The target is a TonB C-terminal domain-containing protein from Flavobacterium, possibly just one domain of it.

Target sequence: MKKIILLFITFLCIQNSFSQISIPENDIQKRTYNNEEVQVKAEFPNGERKFNEFVLENFKNKFHKDFPNAVLVGFIVDIDGSVNDIEIISGASNATAKKIKKIIKTSPKWLPGEHEGYRVKTKVITTLKLHL

Starting nanobody, numbered sequentially rather than by an antibody scheme: QVQLVESGGRLVQTGGSLRLSCAASGDISSIDLMGWFRQAPGKEREFVAAIMSKGGGTYYADSVAGRFTISRDNAKNTVALQMNSLKPEDTAIYYCAAFEFEEGSSFQWYWGQGTQVTVSS

Folding the sequences together gives this model.
């Protein structure tokens, strides 16, 4: 009975020592990268033209007089392809920017960025080219 | 935490050229984008040009595309705007701006105090 308990305590101490010598986590996936610096860029399904079309098609109240030609936007593409942290940087009124942000929130999943063989969070800053 | 100081605004003739400069100081390592906005009297501030702090991406308003060129000097932490073929409608106060994403939080804008550009006929 005492010898079995001592062996169990010794085993727990060895396991705790191995836990203190932890293998480092994947440092590549801890970073958020600019889309320009990753080896495989984050991308809307079927490319930039389709992203522009997605935003335009979902813009229900199209008025050619106040409709913006180009809008600079920024957001994060997560490793699962979801789009977060959306900012309308320039090119739209406050009211139009709110509509565009809501549309981008409904984006289908993007192809995530890849760097050093891993999917990574990616900052995307791009121009929406919206035709009038 | 980020300070921006513009220089180079002055009076020029139509068709002339002008170079603006913006020096950035402070906590600049997290800045994603630097650029220029302008505001004419009685109008809203409008985007002019921007450059990525990392990589080579540049962005221009349609009204200035082909006439203005934005550039960056990383050694001096400066951004410059070369303005060619100037028109009277380019008359405005030009503001340097910096923009950063904070993951999981709000975006942050930083603004300079502005430099006056006047284009006379």
């Amino acid at each position: 009975m005492k010898k079995i308990i001592l062996l169990f305590i010794t085993f727990l101490c060895i396991q705790n020592s191995f836990s203190q010598i932890s293998i480092p986590e994947n440092d590549i996936q801890k970073r958020t990268y600019n889309n320009e610096e990753v080896q495989v860029k984050a991308e809307f399904p079927n490319g930039e033209r389709k992203f522009n079309e997605f935003v335009l098609e979902n813009f229900k109240n199209k008025f050619h007089k106040d409709f913006p030609n180009a809008v600079l936007v920024g957001f994060i593409v997560d490793i699962d392809g979801s789009v977060n942290d959306i900012e309308i940087i320039s090119g739209a009124s406050n009211a139009t920017a709110k509509k565009i942000k809501k549309i981008i929130k409904t984006s289908p999943k993007w192809l995530p960025g890849e760097h050093e063989g891993y999917r990574v969070k990616t900052k995307v800053i791009t121009t929406l080219k919206l035709h009038l | 935490q980020v300070q921006l100081v513009e220089s180079g605004g002055r009076l020029v003739q139509t068709g002339g050229s002008l170079r603006l400069s913006c020096a950035a100081s402070g906590d600049i390592s997290s800045i994603d984008l630097m650029g220029w906005f302008r505001q004419a009297p009685g109008k809203e501030r409008e985007f002019v040009a921007a450059i990525m702090s990392k990589g080579g991406g540049t962005y221009y308003a349609d009204s200035v595309a082909g006439r203005f060129t934005i550039s960056r000097d990383n050694a001096k932490n400066t951004v410059a705007l070369q303005m060619n073929s100037l028109k009277p409608e380019d008359t405005a106060i030009y503001y340097c701006a910096a923009f950063e994403f904070e993951e999981g939080s709000s975006f942050q804008w930083y603004w300079g105090q502005g430099t006056q550009v006047t284009v006379s006929s």

All structures and binding effects described here are computed, not measured.

The first design swaps K to I at position 54, in CDR2, and the target is predicted to find it a tighter partner. K54 only grazes the target's N34, whereas I54 rests against both N34 and E37. A compact hydrophobic side chain probably fits here better than a long, charged one. This design becomes the current lead.

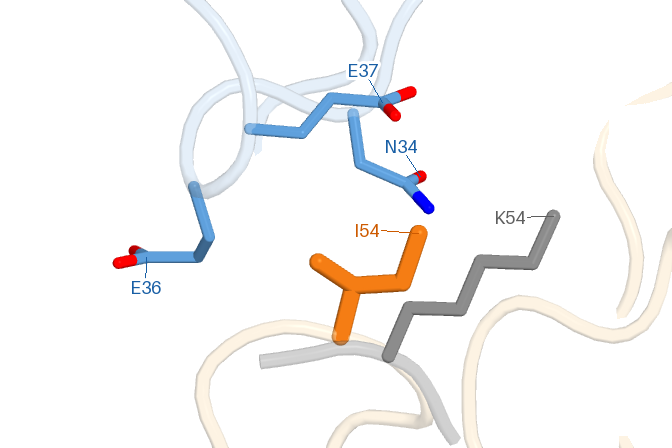
K to I at position 54 near target N34, E36 and E37, with the old side chain gray, the new one orange and target residues blue. The close-ups each come from a single predicted structure, whose polar contacts are dashed; the text goes by what most predictions agree on, which may be fewer bonds.

Swapping M to Y at position 52 (CDR2) and F to Q at position 107 (CDR3) makes for a far worse predicted binder. In the current lead, M52 lies against target E36 and I125, and F107 against E87. The variant cannot be placed reliably, so contacts cannot show which swap is responsible.

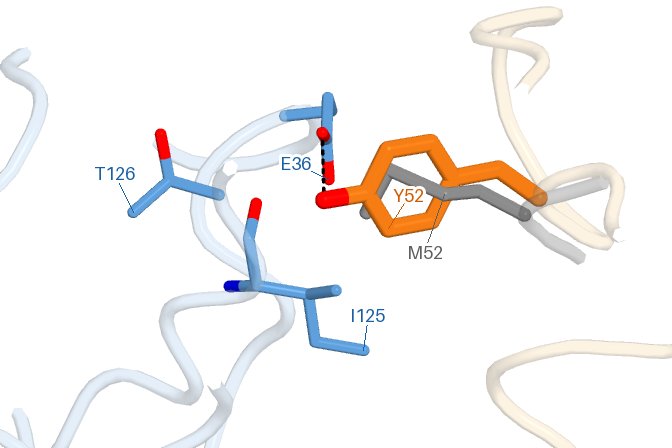
M to Y at position 52, with target E36, I125 and T126.

For predicted binding, G to R at position 55 (CDR2) with F to H at position 99 (CDR3) is strongly detrimental. G55 skims target E36; R55 reaches it but brings a positive charge near target K41. F99 leans on target E87, while H99 hydrogen-bonds to E87 and K123. Charge repulsion and the loss of a hydrophobic ring may both outweigh the new bonds.

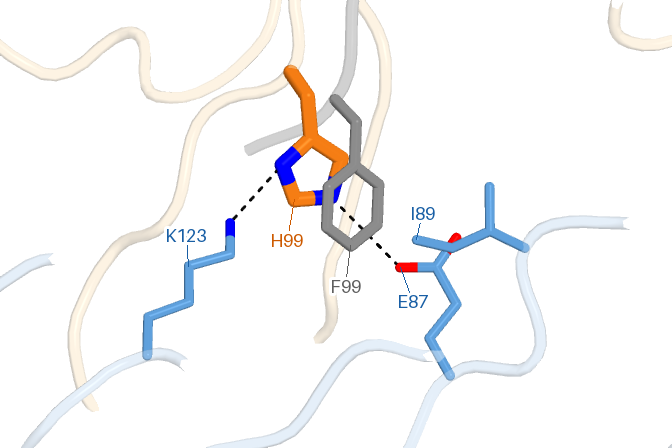
F to H at position 99, with target E87, I89 and K123.

The next design, I to V at position 54 with S to P at position 105 (CDR3), is a predicted regression from the current lead. V54 keeps target N34 but loses E37. The backbone of S105 hydrogen-bonds to target D85, which proline, lacking an amide hydrogen, merely brushes. Either loss could matter.

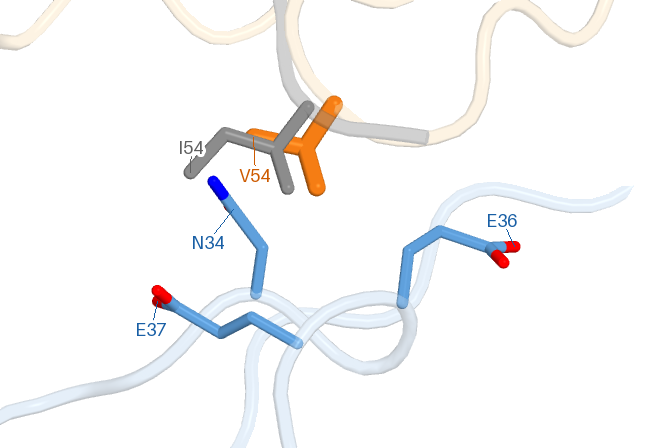
I to V at position 54, with target N34, E36 and E37.

With I to H at position 54 and S to K at position 105, the target is expected to find the binder a looser partner. H54 also holds target N34 without E37, and K105 gives up the backbone bond to D85. The binder's E103 moves close to that aspartate, a possible source of repulsion.

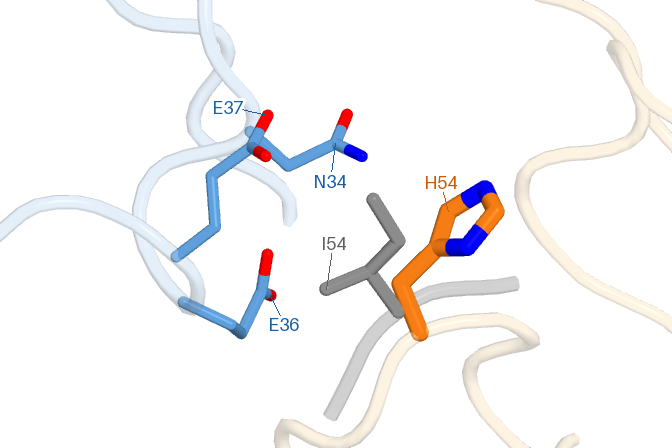
I to H at position 54, with target N34, E36 and E37.

On its own, G to Q at position 55 makes for a worse predicted binder. Glutamine, like glycine, hardly reaches target E36, while the binder's I54 loses target N34 and its W109 loses a hydrogen bond to target E87. Since arginine also appears in a losing design, the loop may need glycine's small size or backbone freedom.

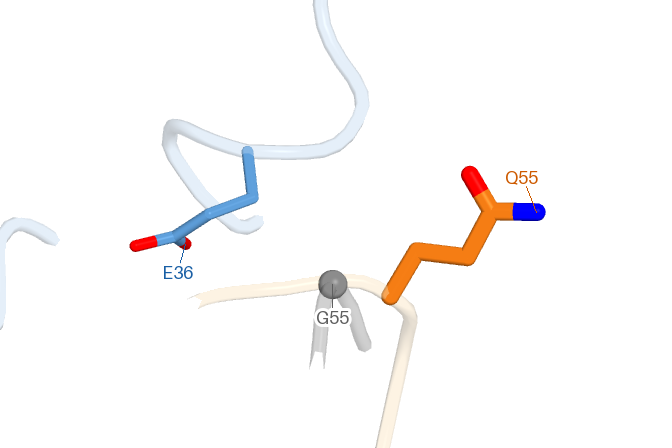
G to Q at position 55, with target E36.

Swapping M to H at position 52 and E to T at position 103 (CDR3) is computed to be about neutral. H52 meets target E36 and I125 as methionine does. T103 trades glutamate's hydrogen bond to target T32 for contact with I76. Gains and losses may cancel, and the current lead stays.

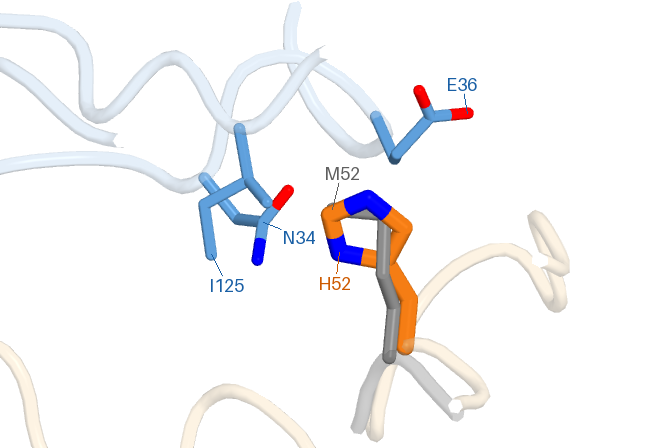
M to H at position 52, with target N34, E36 and I125.

The pairing of L to Q at position 33 (CDR1) and S to D at position 105 is a large predicted regression. No trustworthy arrangement of the complex emerges. L33 normally nestles against target I89 and I125, a greasy patch unlikely to welcome glutamine, and D105 would put a negative charge near target D85. Both explanations are plausible, and neither swap is isolated.

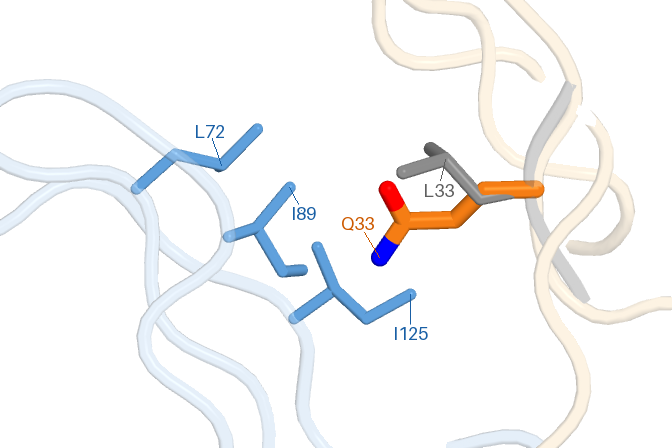
L to Q at position 33, laid onto the earlier design's pose, with target L72, I89 and I125.

If I to Q at position 54 and F to R at position 107 are built in, the target is predicted to find a looser partner. Where F107 simply rests on target E87, R107 forms salt bridges with D85 and E87. However, Q54 only skims target N34 and E37, and the binder's W109 loses its bond to E87. Exposed salt bridges compete with water and may not repay such losses.

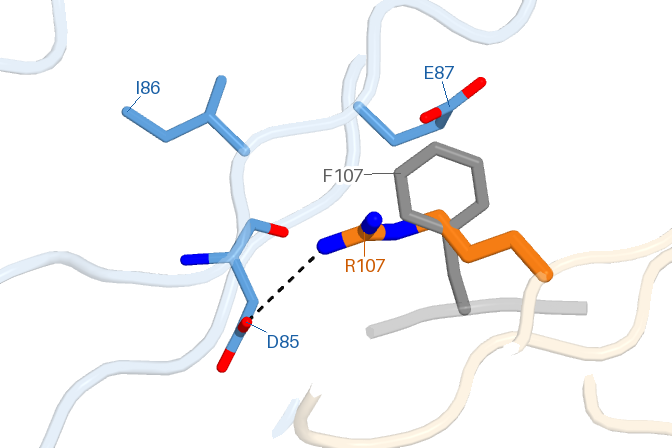
F to R at position 107, with target D85, I86 and E87.

Two CDR3 swaps, F to L at position 101 and E to R at position 102, make for a better predicted binder. L101 gives up target I125 but keeps phenylalanine's contacts with G74, F75, I76 and K123, adding a backbone hydrogen bond to K123. E102 has no lasting contact, while R102 lightly touches target I76 and D85. The binder's G104 also bonds to D85 through its backbone. A closer loop fit or a friendlier charge beside D85 could explain the gain, and both swaps enter the current lead.

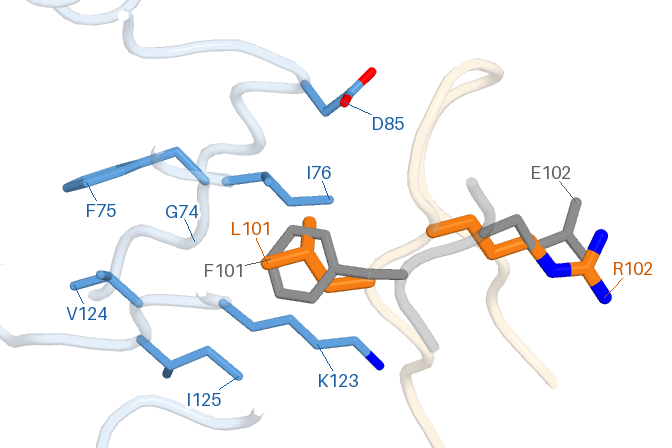
F to L at position 101 and E to R at position 102, with target G74, F75, I76, D85, K123, V124 and I125.

For modelled binding, Y to F at position 59 (CDR2) with W to Q at position 109 (CDR3) is beneficial. Y59 lies against target L72; without the hydroxyl, F59 also reaches I125 and T126. Q109 abandons tryptophan's contacts with target E87 and I89, while the binder's framework residues F37 and F47 gain target S90 and L72, respectively. The binder may be settling onto the hydrophobic strand surface, though neither swap can claim sole credit. Both are carried forward.

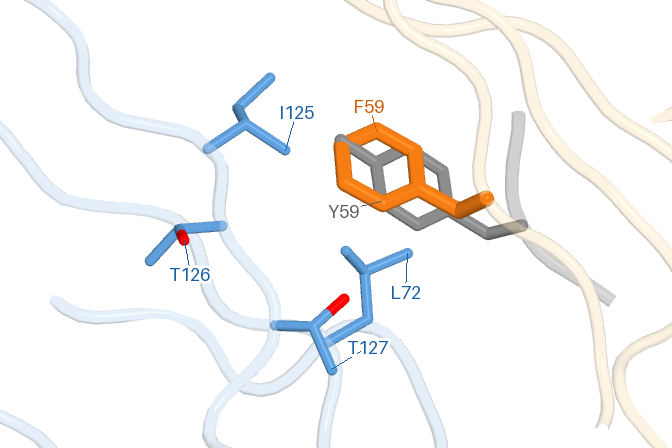
Y to F at position 59, with target L72, I125, T126 and T127.

Made alone, I to V at position 54 brings no real predicted change from the current lead. Both side chains now touch target N34, E36 and E37, so either branched hydrophobic residue seems to serve. This casts suspicion on proline in the earlier valine design, although the background differs. I54 stays.

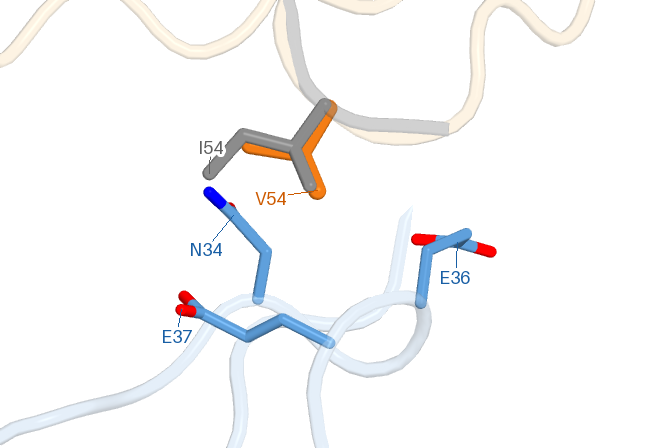
I to V at position 54, with target N34, E36 and E37.

With G to S at position 104, in CDR3, the target is expected to find an essentially unchanged partner. Both residues hydrogen-bond to target D85 through the backbone, which a small side chain apparently leaves undisturbed. G104 stays.

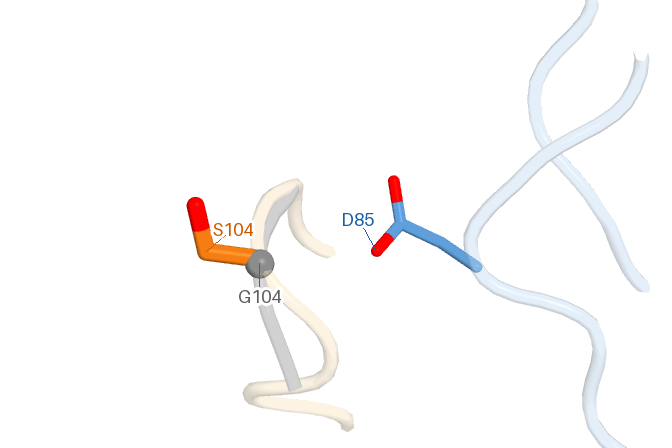
G to S at position 104, with target D85.

Swapping F to L at position 107 makes for a better predicted binder. F107 lies against target E87 and I89. Leucine lets go of I89 but keeps E87 and adds a backbone hydrogen bond to it, while the binder's L101 also reaches E87. The smaller hydrophobic side chain may let the loop sit closer to this strand. This design becomes the current lead.

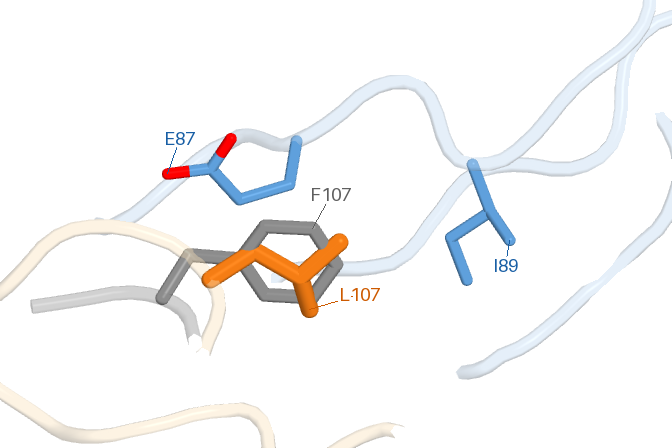
F to L at position 107, with target E87 and I89.

For predicted binding, L to R at position 107 is detrimental. Leucine's contact and backbone bond with target E87 vanish, and arginine finds no stable partner, unlike in its earlier appearance. Nearby acidic residues do not seem enough to make a positive charge useful here.

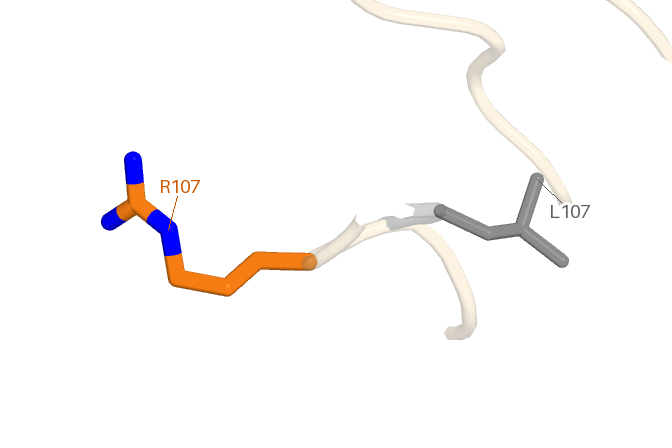
L to R at position 107, with the old binder laid onto the new pose and no target residue close enough to draw.

Combining F to H at position 99 with G to M at position 104 is a steep predicted regression from the current lead. The binder docks differently. F99's contact with target I89 is gone, and M104 lies against target T32, Y33, N34 and K123 instead of bonding to D85. Histidine at 99 again accompanies a large drop, but methionine's bulk could also be responsible.

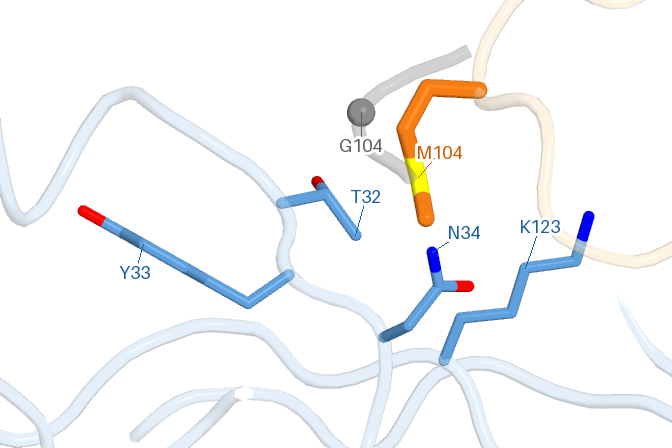
G to M at position 104, with the old binder laid onto the new pose beside target T32, Y33, N34 and K123.

Given S to A at position 106, in CDR3, the target is predicted to find much the same partner. Either residue only grazes target E87, so the hydroxyl appears to contribute little. S106 stays.

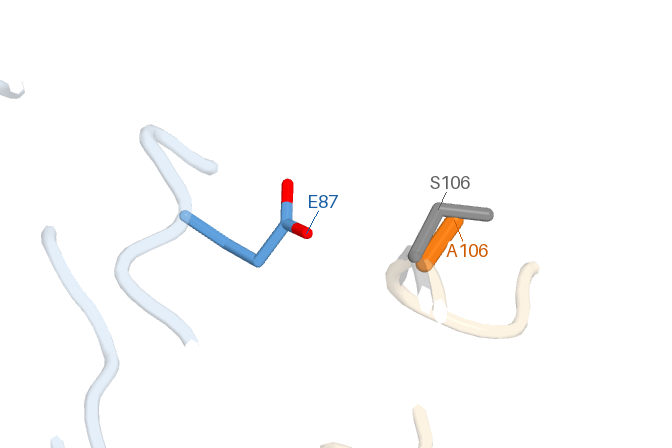
S to A at position 106, with target E87.

The best design overall carries I54, F59, L101, R102, L107 and Q109. It is predicted to bind far better than the starting nanobody, with a confidently modelled interface.

Final sequence: QVQLVESGGRLVQTGGSLRLSCAASGDISSIDLMGWFRQAPGKEREFVAAIMSIGGGTFYADSVAGRFTISRDNAKNTVALQMNSLKPEDTAIYYCAAFELREGSSLQQYWGQGTQVTVSS

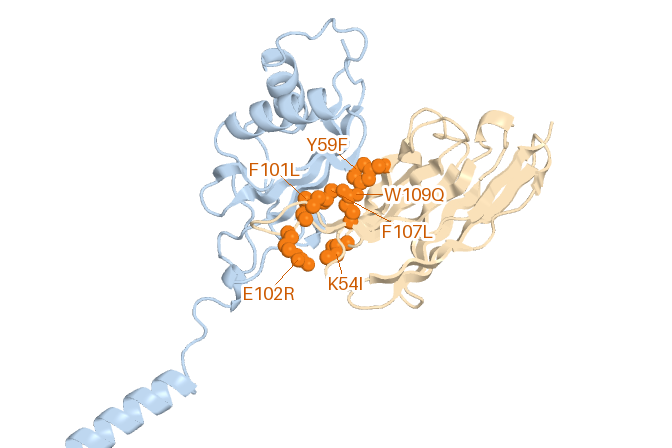
The final complex, with the target pale blue, the binder pale orange and side chains that differ from the start as orange spheres.

Against this target, the predictions favor hydrophobic coverage of the strands: binder L33 and F99 on target I89, F37 and F47 on S90, and F47 and F59 on L72, with F59 extending to I125 and T126. Beside target N34, E36 and E37, they favor isoleucine or valine at binder position 54, with M52 also touching E36.

In CDR3, they favor leucine at 101 and 107 and a small residue at 104, whose backbones bond to target K123, E87 and D85, respectively. Salt bridges from binder D32 to target K123 and binder E103 to target K121 complete the interface, although E103 appears replaceable.

The predictions argue most directly against glutamine at binder position 55 and arginine at 107. Evidence from paired swaps also suggests avoiding polar residues at 33, 54 and 99, tyrosine at 52, bulk at 104, and proline or charge at 105.